# Redesigning a minibinder against a phage deaminase domain protein

The target is a cytidine and deoxycytidylate deaminase domain containing protein from an uncultured Caudovirales phage.

Target sequence: MLGVFQNLNRYLASAPHLPLDDRDRAMLQKAATLAAKSDLRWKVGAIIYDSRAEYGKAVNVSKTHPFYHKWHKLTTHLHAEAGALIKALRHECFYEHSHMRIAVARLDRTGKHAISYPCDHCFAMLQASRVYEYICYDKLGMPVRIDTSRLL

Starting binder sequence: MTKEEAKERAGKKYEKDIEMLENMIEIAELRVEKVKKPKIKKRNEEDLDRRKSLKEVNEAVLELIKAENKEEYEEKLKKLEEKIKKFEEKIKKL

Computed backbone of the complex, before any changes:
């Protein structure tokens, strides 16, 4: 029931935190390396992938995009999750697979890992695109894997 | 909060949810269009159909919220019940 417009924080108490495999850890680290390249004060990197391929990767930028504006009407930025998804939507194999993962990394001002859960707008957009597994940093900067497919 | 204020807030919430369902339908239409494999394409068509049915339910709720008299309310409630039944039939197949 009703994953539309729910934020990922609401699922933390009810969703199992699954172990990360080696690929998840590598993708989260790669997302963190991407985040460091952002010109913005809040540095975020994102990669959409599965066991076979990477489908899109991006950093947050201070540009708008017509696709993302449909999900976040007041934004002045293109979030890394949205940039990654825009690229993944061009990949033919993205549409053929059942479950996709997204690795999202954020760096604080000192370059340390910070909480990186997608915002409500990005979460809704990702859910609509069947991106159900989220590899992020929690409030303590620790890696977590959350599978939202069982909550639908 | 007044009765009229609560009705207005509920209506705006459903309008926002309908807009998001339109976005979800657009993605689901893309997923149907882009897939060539018949089995996956059929699965994506069923997903699109479920999203459209859910939008219809939300539209029926918005119409019920807008009802201005008892006769209109009863008519809109009947339509809402029909849309819910159709949606429930579609999710039973999952």
């Amino acid at each position: 029931m009703l994953g539309v417009f729910q934020n990922l924080n609401r699922y933390l108490a009810s969703a199992p935190h699954l172990p990360l495999d080696d690929r998840d850890r590598a993708m989260l680290q790669k997302a963190a390396t991407l985040a460091a390249k952002s010109d913005l004060r809040w540095k975020v990197g994102a990669i959409i992938y599965d066991s076979r391929a990477e489908y899109g990767k991006a950093v947050n930028v201070s540009k708008t995009h017509p696709f993302y504006h449909k999900w976040h009407k007041l934004t002045t930025h293109l979030h890394a999750e949205a940039g990654a998804l825009i690229k993944a939507l061009r990949h033919e194999c993205f549409y053929e697979h059942s479950h996709m993962r997204i690795a999202v990394a954020r760096l604080d001002r000192t370059g340390k890992h910070a909480i990186s859960y997608p915002c409500d707008h990005c979460f809704a957009m990702l859910q609509a695109s069947r991106v159900y597994e989220y590899i992020c940093y929690d409030k303590l900067g620790m890696p977590v894997r959350i599978d939202t497919s069982r909550l639908l | 909060m007044t009765k009229e204020e609560a009705k207005e807030r509920a209506g705006k919430k459903y309008e926002k949810d309908i807009e998001m369902l339109e976005n979800m339908i657009e993605i689901a239409e893309l997923r149907v269009e882009k897939v060539k494999k018949p089995k996956i394409k059929k699965r994506n068509e069923e997903d699109l159909d479920r999203r459209k049915s859910l939008k219809e339910v939300n539209e029926a709720v918005l119409e019920l919220i807008k009802a201005e008299n008892k006769e209109e309310y009863e008519e809109k409630l009947k339509k809402l019940e029909e849309k819910i039944k159709k949606f429930e039939e579609k999710i039973k197949k999952l």

Every structure here is predicted, and every judgment about binding is computed from those structures rather than measured.

## Trial 1: Arginine for Glu26, phenylalanine for Arg43

The binder takes arginine in place of Glu26, on helix 1, and phenylalanine in place of Arg43, on helix 2. Glu26 forms a salt bridge with target Lys70, while Arg43 sits near the like charge of target Arg130.

This variant is predicted to bind less well than the starting design, which remains the baseline. It finds no reliable placement on the target, so there are no new contacts to inspect. Arg26 may repel target Lys70, but the two substitutions cannot be separated.

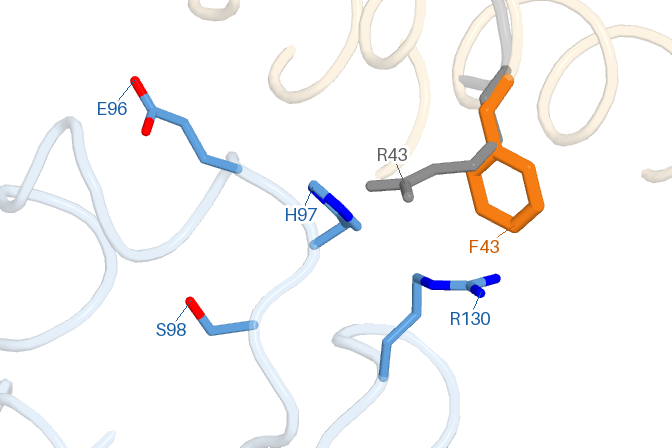
Phenylalanine (orange) in place of binder Arg43 (gray), with target Glu96, His97, Ser98 and Arg130 in blue. The close-ups each come from a single predicted structure, whose polar contacts are dashed; only those that persist from model to model count as bonds in the text.

## Trial 2: Glutamate for Arg43

Glutamate in place of binder Arg43 reverses the charge beside target Arg130.

The calculations indicate that this strongly favors complex formation, and the variant becomes the baseline. Glu43 only grazes target Ser98 and Arg130, so the gain probably comes from relieving repulsion more than from any new bond at this position. Elsewhere, binder Met24 reaches target Phe5. The binder's loop residues Lys36 and Lys37 gain backbone hydrogen bonds to target Glu96, although Lys37 gives up its salt bridge there.

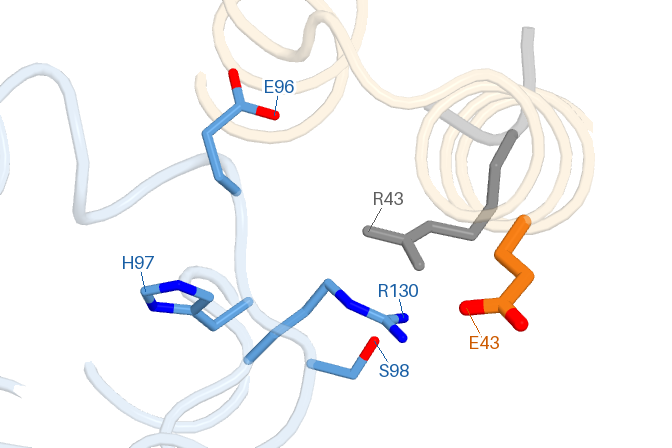
Glutamate in place of binder Arg43, with target Glu96, His97, Ser98 and Arg130.

## Trial 3: Aspartate for Asn23

Helix 1 takes aspartate in place of Asn23, a binder residue that lies against target Lys70 and Trp71 and hydrogen-bonds to the Lys70 backbone.

The predicted effect on binding is very unfavorable, and the baseline stands. No trustworthy pose emerges. Aspartate has nearly the shape of asparagine, so the likely trouble is a negative charge pressed against a backbone carbonyl and an aromatic ring, partly out of reach of water.

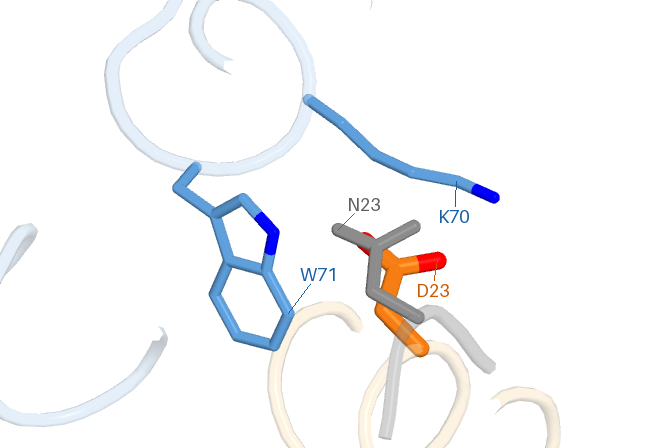
Aspartate in place of binder Asn23, with target Lys70 and Trp71.

## Trial 4: Glycine for Lys13, phenylalanine for Arg51

The binder receives glycine in place of Lys13 and phenylalanine in place of Arg51. Lys13, on helix 1, has no consistent partner. Arg51, on helix 2, rests on target Ala128 and hydrogen-bonds to its backbone.

With both applied, binding is expected to strengthen greatly, and both enter the baseline. Phe51 stays against target Ala128, and Gly13 brushes target Gln6. Binder Asp17 gains a hydrogen bond to that glutamine, and binder Met20 now meets target Asp120 and His121. A nonpolar ring may suit the alanine better than a charged group does, and glycine may let helix 1 settle closer, but this trial cannot divide the credit.

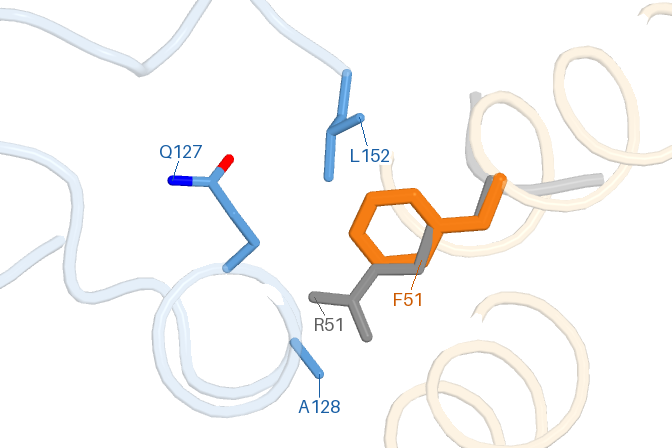
Phenylalanine in place of binder Arg51, with the old binder laid onto the new pose beside target Gln127, Ala128 and Leu152.

## Trial 5: Leucine for Met20, arginine for Phe51

This trial puts leucine in place of binder Met20 and arginine back in place of Phe51. Met20, on helix 1, touches target Phe5, Trp71, Asp120, His121 and Ala124, while Phe51 covers target Ala128.

The pair sharply weakens predicted binding and is dropped. The pose shifts, leaving Leu20 against target Leu2 and Trp71. Arg51 recovers its hydrogen bond to the target backbone, but binder Met24 loses target Ala124 and Gln127, and binder Lys37 approaches the like charge of target Arg52. Restoring arginine may undo the previous gain, though this trial alone cannot clear the leucine.

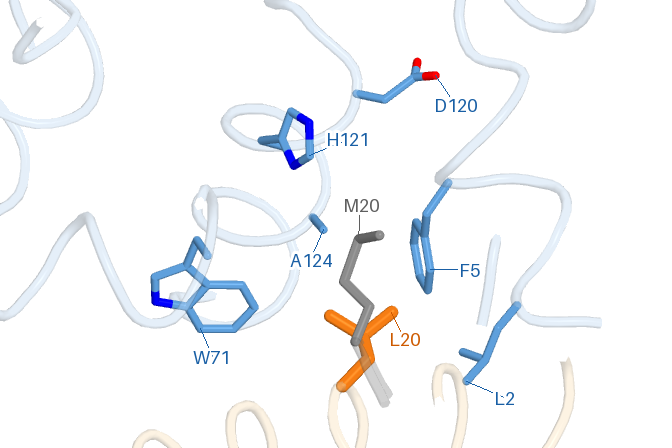
Leucine in place of binder Met20, with target Leu2, Phe5, Trp71, Asp120, His121 and Ala124.

## Trial 6: Serine for Met24, aspartate for Glu26

Binder helix 1 takes serine in place of Met24 and aspartate in place of Glu26. Met24 spans target Phe5, Trp71, Ala124, Gln127, Ala128 and Leu152, and Glu26 pairs with target Lys70.

The variant's modelled binding falls short of the baseline, so neither is kept. Asp26 preserves the salt bridge, but Ser24 scarcely reaches target Trp71 and Ala128, and some packing is lost elsewhere. The likelier cause is the small polar serine leaving a largely hydrophobic patch unfilled.

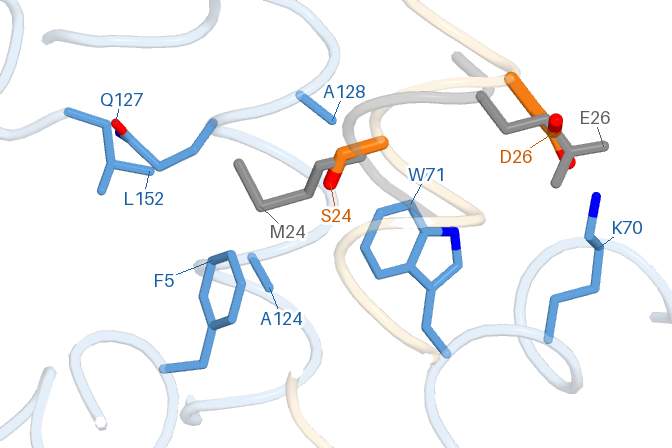
Serine and aspartate in place of binder Met24 and Glu26, with target Phe5, Lys70, Trp71, Ala124, Gln127, Ala128 and Leu152.

## Trial 7: Tyrosine for Glu26, alanine for Val61

Here the binder has tyrosine in place of Glu26, the partner of target Lys70, and alanine in place of Val61, which touches target Leu2 from helix 2.

The calculations find the pair roughly neutral toward complex formation, and the baseline is unchanged. Neither new side chain holds a steady contact, while binder Tyr14 picks up target Leu2 and binder Ile91 picks up target Leu152. The salt bridge therefore looks dispensable, as ion pairs exposed to water often are.

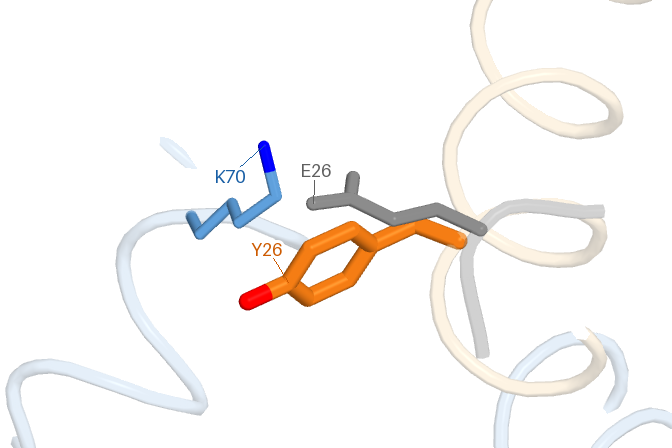
Tyrosine in place of binder Glu26, with target Lys70.

## Trial 8: Glutamine for Met20, leucine for Phe87

The substitutions are glutamine in place of binder Met20 and leucine in place of binder Phe87. Met20 lies among target Phe5, Trp71, Asp120, His121 and Ala124. Phe87, on helix 3, contacts target Met1 and Leu152.

The computed effect is unfavorable for binding, and both are set aside. Gln20 hydrogen-bonds to target Asp120 and His121 but loses Trp71, and Leu87 makes no lasting contact. The new bonds may not repay the cost of burying an amide, or the missing aromatic ring may be responsible.

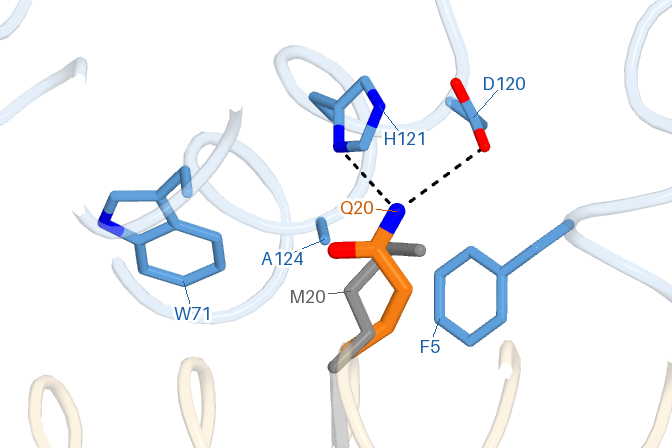
Glutamine in place of binder Met20, with target Phe5, Trp71, Asp120, His121 and Ala124.

## Trial 9: Glutamate for Asp17, lysine for Arg50

The binder takes glutamate in place of Asp17, on helix 1, and lysine in place of Arg50, on helix 2. Asp17 touches target Phe5 and hydrogen-bonds to target Gln6. Arg50 leans on target Leu152 and bonds to its backbone.

With these applied, predicted binding stays about the same, so the baseline holds. The longer Glu17 adds hydrogen bonds to the backbone of target Val4, Phe5 and Gln6, whereas Lys50 keeps the packing but loses the bond. Binder Glu19 also loses its salt bridge to target Lys73. Gains and losses plausibly cancel.

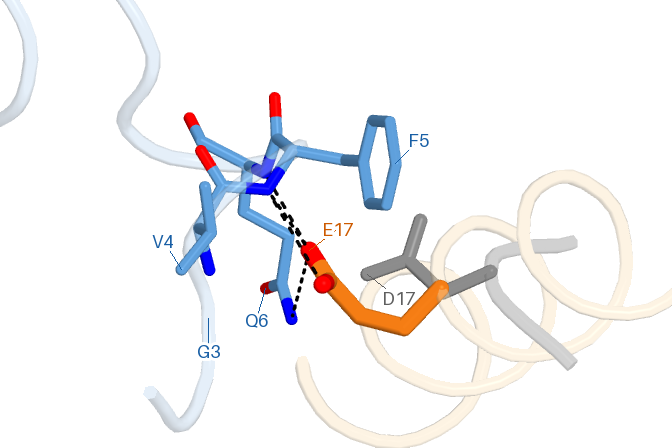
Glutamate in place of binder Asp17, with target Gly3, Val4, Phe5 and Gln6.

## Trial 10: Glutamate for Asp17, glycine for Met24

Glutamate in place of binder Asp17, next to target Phe5 and Gln6, now comes with glycine in place of Met24, which covers the patch around target Trp71 and Ala128.

This combination weakens predicted binding and is not retained. Glu17 again bonds to the backbone of target Val4 and Phe5, but Gly24 hardly meets the patch, and binder Leu54 and Phe87 lose target Leu152. Both variants that shrink Met24 fare worse, which suggests that its bulk matters, although glycine may also loosen the helix.

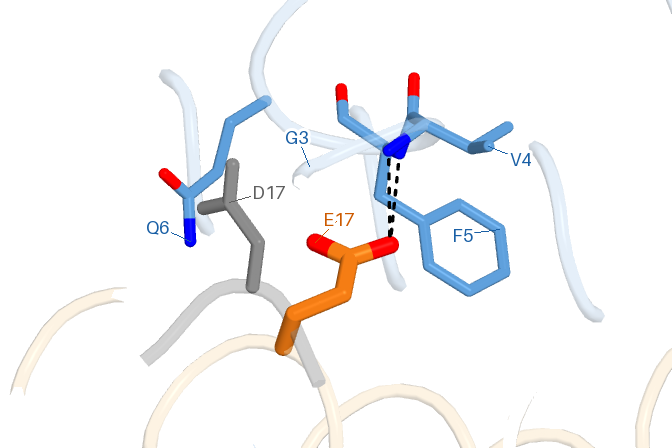
Glutamate in place of binder Asp17, shown beside target Gly3, Val4, Phe5 and Gln6.

## Trial 11: Lysine for Ile91

Helix 3 takes lysine in place of binder Ile91, which makes a backbone hydrogen bond with target Arg150.

The variant's predicted binding parallels the baseline, and isoleucine stays. Lys91 hydrogen-bonds to the backbone of the same arginine, so this contact seems to ask little of the side chain.

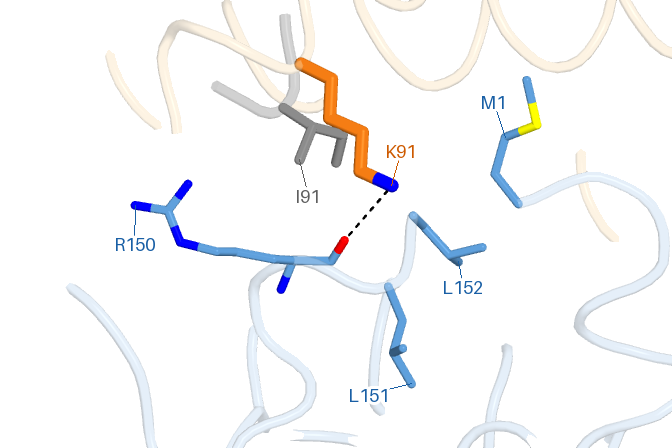
Lysine in place of binder Ile91, with target Met1, Arg150, Leu151 and Leu152.

## Trial 12: Histidine for Val35, tyrosine for Val57

The binder receives histidine in place of Val35, a loop residue resting on target Tyr95, and tyrosine in place of Val57, which touches target Leu2 from helix 2.

The calculations indicate that these strongly disfavor complex formation, and both valines remain. His35 still meets target Tyr95, but Tyr57 finds no stable partner. Binder Arg31 gains a bond to the backbone of target Ser129, while binder Asp17, Met24 and Lys36 lose interactions with target Gln6, Phe5 and Glu96, respectively. Such scattered losses suggest that one or both larger rings disturb how the binder sits.

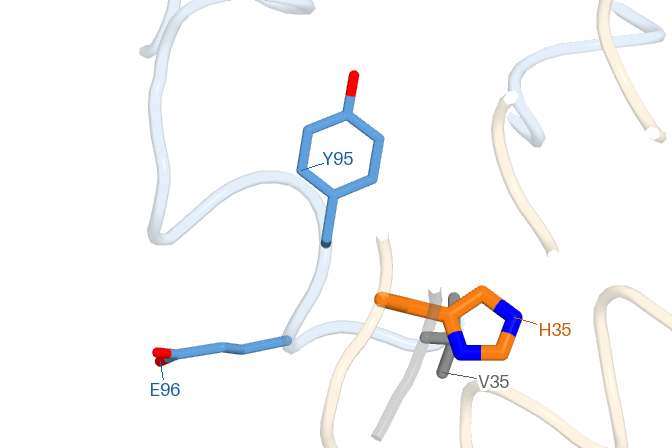
Histidine in place of binder Val35, with target Tyr95 and Glu96.

## Trial 13: Histidine for Lys16, leucine for Met20

Binder helix 1 takes histidine in place of Lys16 and leucine in place of Met20. Lys16 forms a salt bridge with target Asp120, and Met20 touches that residue along with target Phe5, Trp71, His121 and Ala124.

The predicted effect is favorable for binding, and both join the baseline. His16 hydrogen-bonds to target Asp120, and Leu20 nestles against target Phe5, Asp120 and Ala124. Binder Ile84 and Ile91 gain packing with target Leu2 and Leu152, respectively. Leucine has less flexibility to lose than methionine, which may help, though either substitution could supply the gain. Its acceptance here points toward Arg51 as the problem in trial 5.

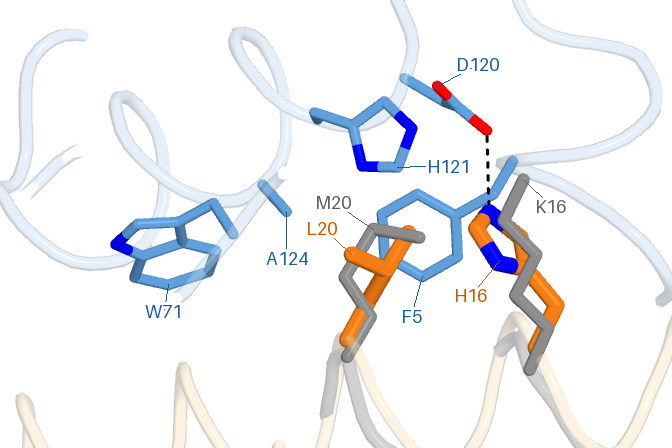
Leucine and histidine in place of binder Met20 and Lys16, with target Phe5, Trp71, Asp120, His121 and Ala124.

## Trial 14: Glutamine for Leu94

The binder's C terminus takes glutamine in place of Leu94, which lies against target Arg150 and makes a backbone hydrogen bond to it.

With this substitution, binding is expected to persist largely unchanged, and the baseline keeps leucine. Gln94 retains the backbone bond and gives up the packing, which apparently contributes little at the end of the chain.

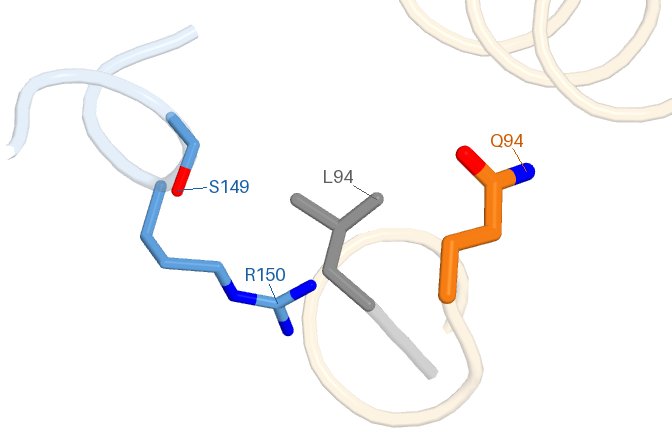
Glutamine in place of binder Leu94, with target Ser149 and Arg150.

## Trial 15: Lysine for Ile91, alongside His16 and Leu20

Lysine in place of binder Ile91 returns on the current baseline, where the isoleucine touches target Leu152 as well as bonding to target Arg150.

The substitution has essentially no effect on predicted binding and is not carried forward. Lys91 hydrogen-bonds to the backbone of target Arg150 and Leu151, perhaps an even exchange for the lost packing.

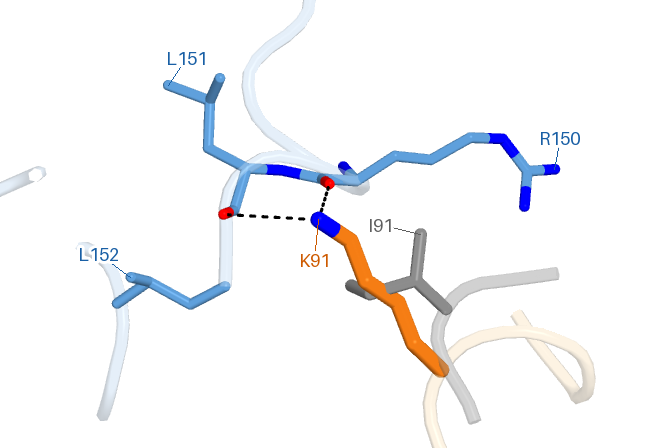
Lysine in place of binder Ile91, with target Arg150, Leu151 and Leu152.

## Trial 16: Tyrosine for Glu43

This trial puts tyrosine in place of binder Glu43, which in the current baseline hydrogen-bonds to target Ser98 and forms a salt bridge with target Arg130.

The variant's computed binding is on a par with the baseline, so glutamate stays. Tyr43 lies against both target residues. That an uncharged ring does about as well supports the idea that trial 2 gained mainly by removing a positive charge, and it casts suspicion on Arg26 in trial 1.

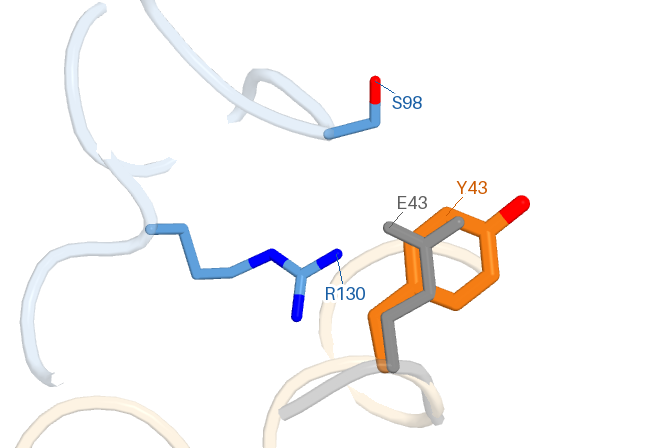
Tyrosine in place of binder Glu43, with target Ser98 and Arg130.

## Trial 17: Glycine for Asn23, tyrosine for Phe87

The binder takes glycine in place of Asn23 and tyrosine in place of Phe87. Asn23 touches target Lys70 and Trp71 and bonds to the Lys70 backbone, while Phe87 rests on target Met1 and Leu152.

The calculations show the pair to be about neutral toward complex formation, leaving the baseline as it is. Gly23 only skims target Trp71. Tyr87 keeps target Met1 and hydrogen-bonds to the backbone of target Leu152. Unless tyrosine is masking a loss, the Asn23 bond is expendable, and aspartate's charge is the better explanation for trial 3.

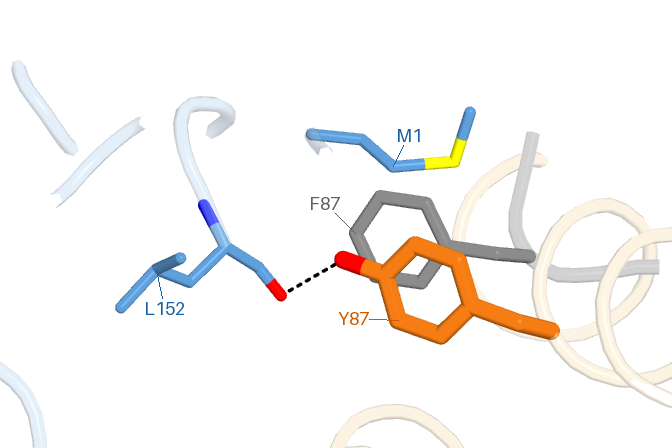
Tyrosine in place of binder Phe87, with target Met1 and Leu152.

## The resulting design: Gly13, His16, Leu20, Glu43 and Phe51

The best design is the baseline set in trial 13. It has glycine in place of Lys13, histidine in place of Lys16, leucine in place of Met20, glutamate in place of Arg43 and phenylalanine in place of Arg51. It is predicted to bind far better than the starting design, through a confidently modelled interface.

Final binder sequence: MTKEEAKERAGKGYEHDIELLENMIEIAELRVEKVKKPKIKKENEEDLDRFKSLKEVNEAVLELIKAENKEEYEEKLKKLEEKIKKFEEKIKKL

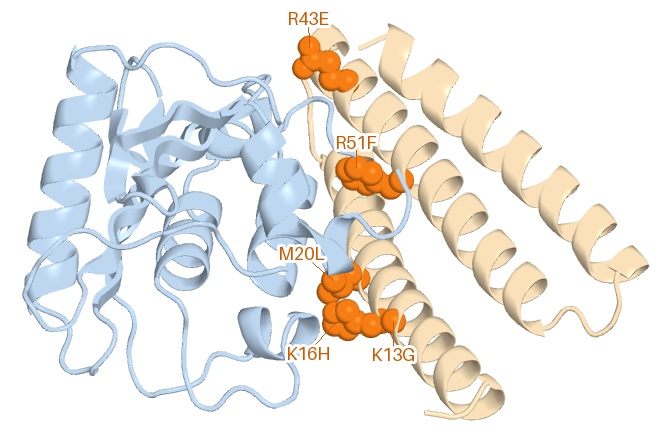
The whole final complex, with the target pale blue, the binder pale orange and the side chains that differ from the start as orange spheres.

## What this target wants from a binder

The predictions favor a hydrophobic center, with binder positions 20, 24, 27 and 51 covering target Phe5, Trp71, Ala124 and Ala128. The preferred combination is leucine at 20, a long nonpolar side chain such as methionine at 24, and phenylalanine at 51, alongside the unvaried Ile27. These preferences are inferred from paired substitutions.

Around that center, the favored design sets binder His16 against target Asp120 and an acidic residue at binder position 17 near target Gln6. Its loop holds target Tyr95 through Val35 and target Glu96 through backbone bonds, and an aromatic ring at binder position 87 meets target Met1. The clearest single preference is at binder position 43, facing target Arg130, where glutamate is predicted to do far better than arginine and tyrosine about as well as glutamate. Binder positions 91 and 94 tolerate polar replacements, and the salt bridge from position 26 appears optional.

The predictions argue against arginine at binder position 43 and aspartate at 23. With less certainty about the individual cause, they also disfavor small residues at 24, arginine at 26 or 51, glutamine at 20 together with leucine at 87, and bulky rings at 35 and 57 together. Overall, they reward filling the hydrophobic patch and removing misplaced charge more than adding hydrogen bonds at the rim.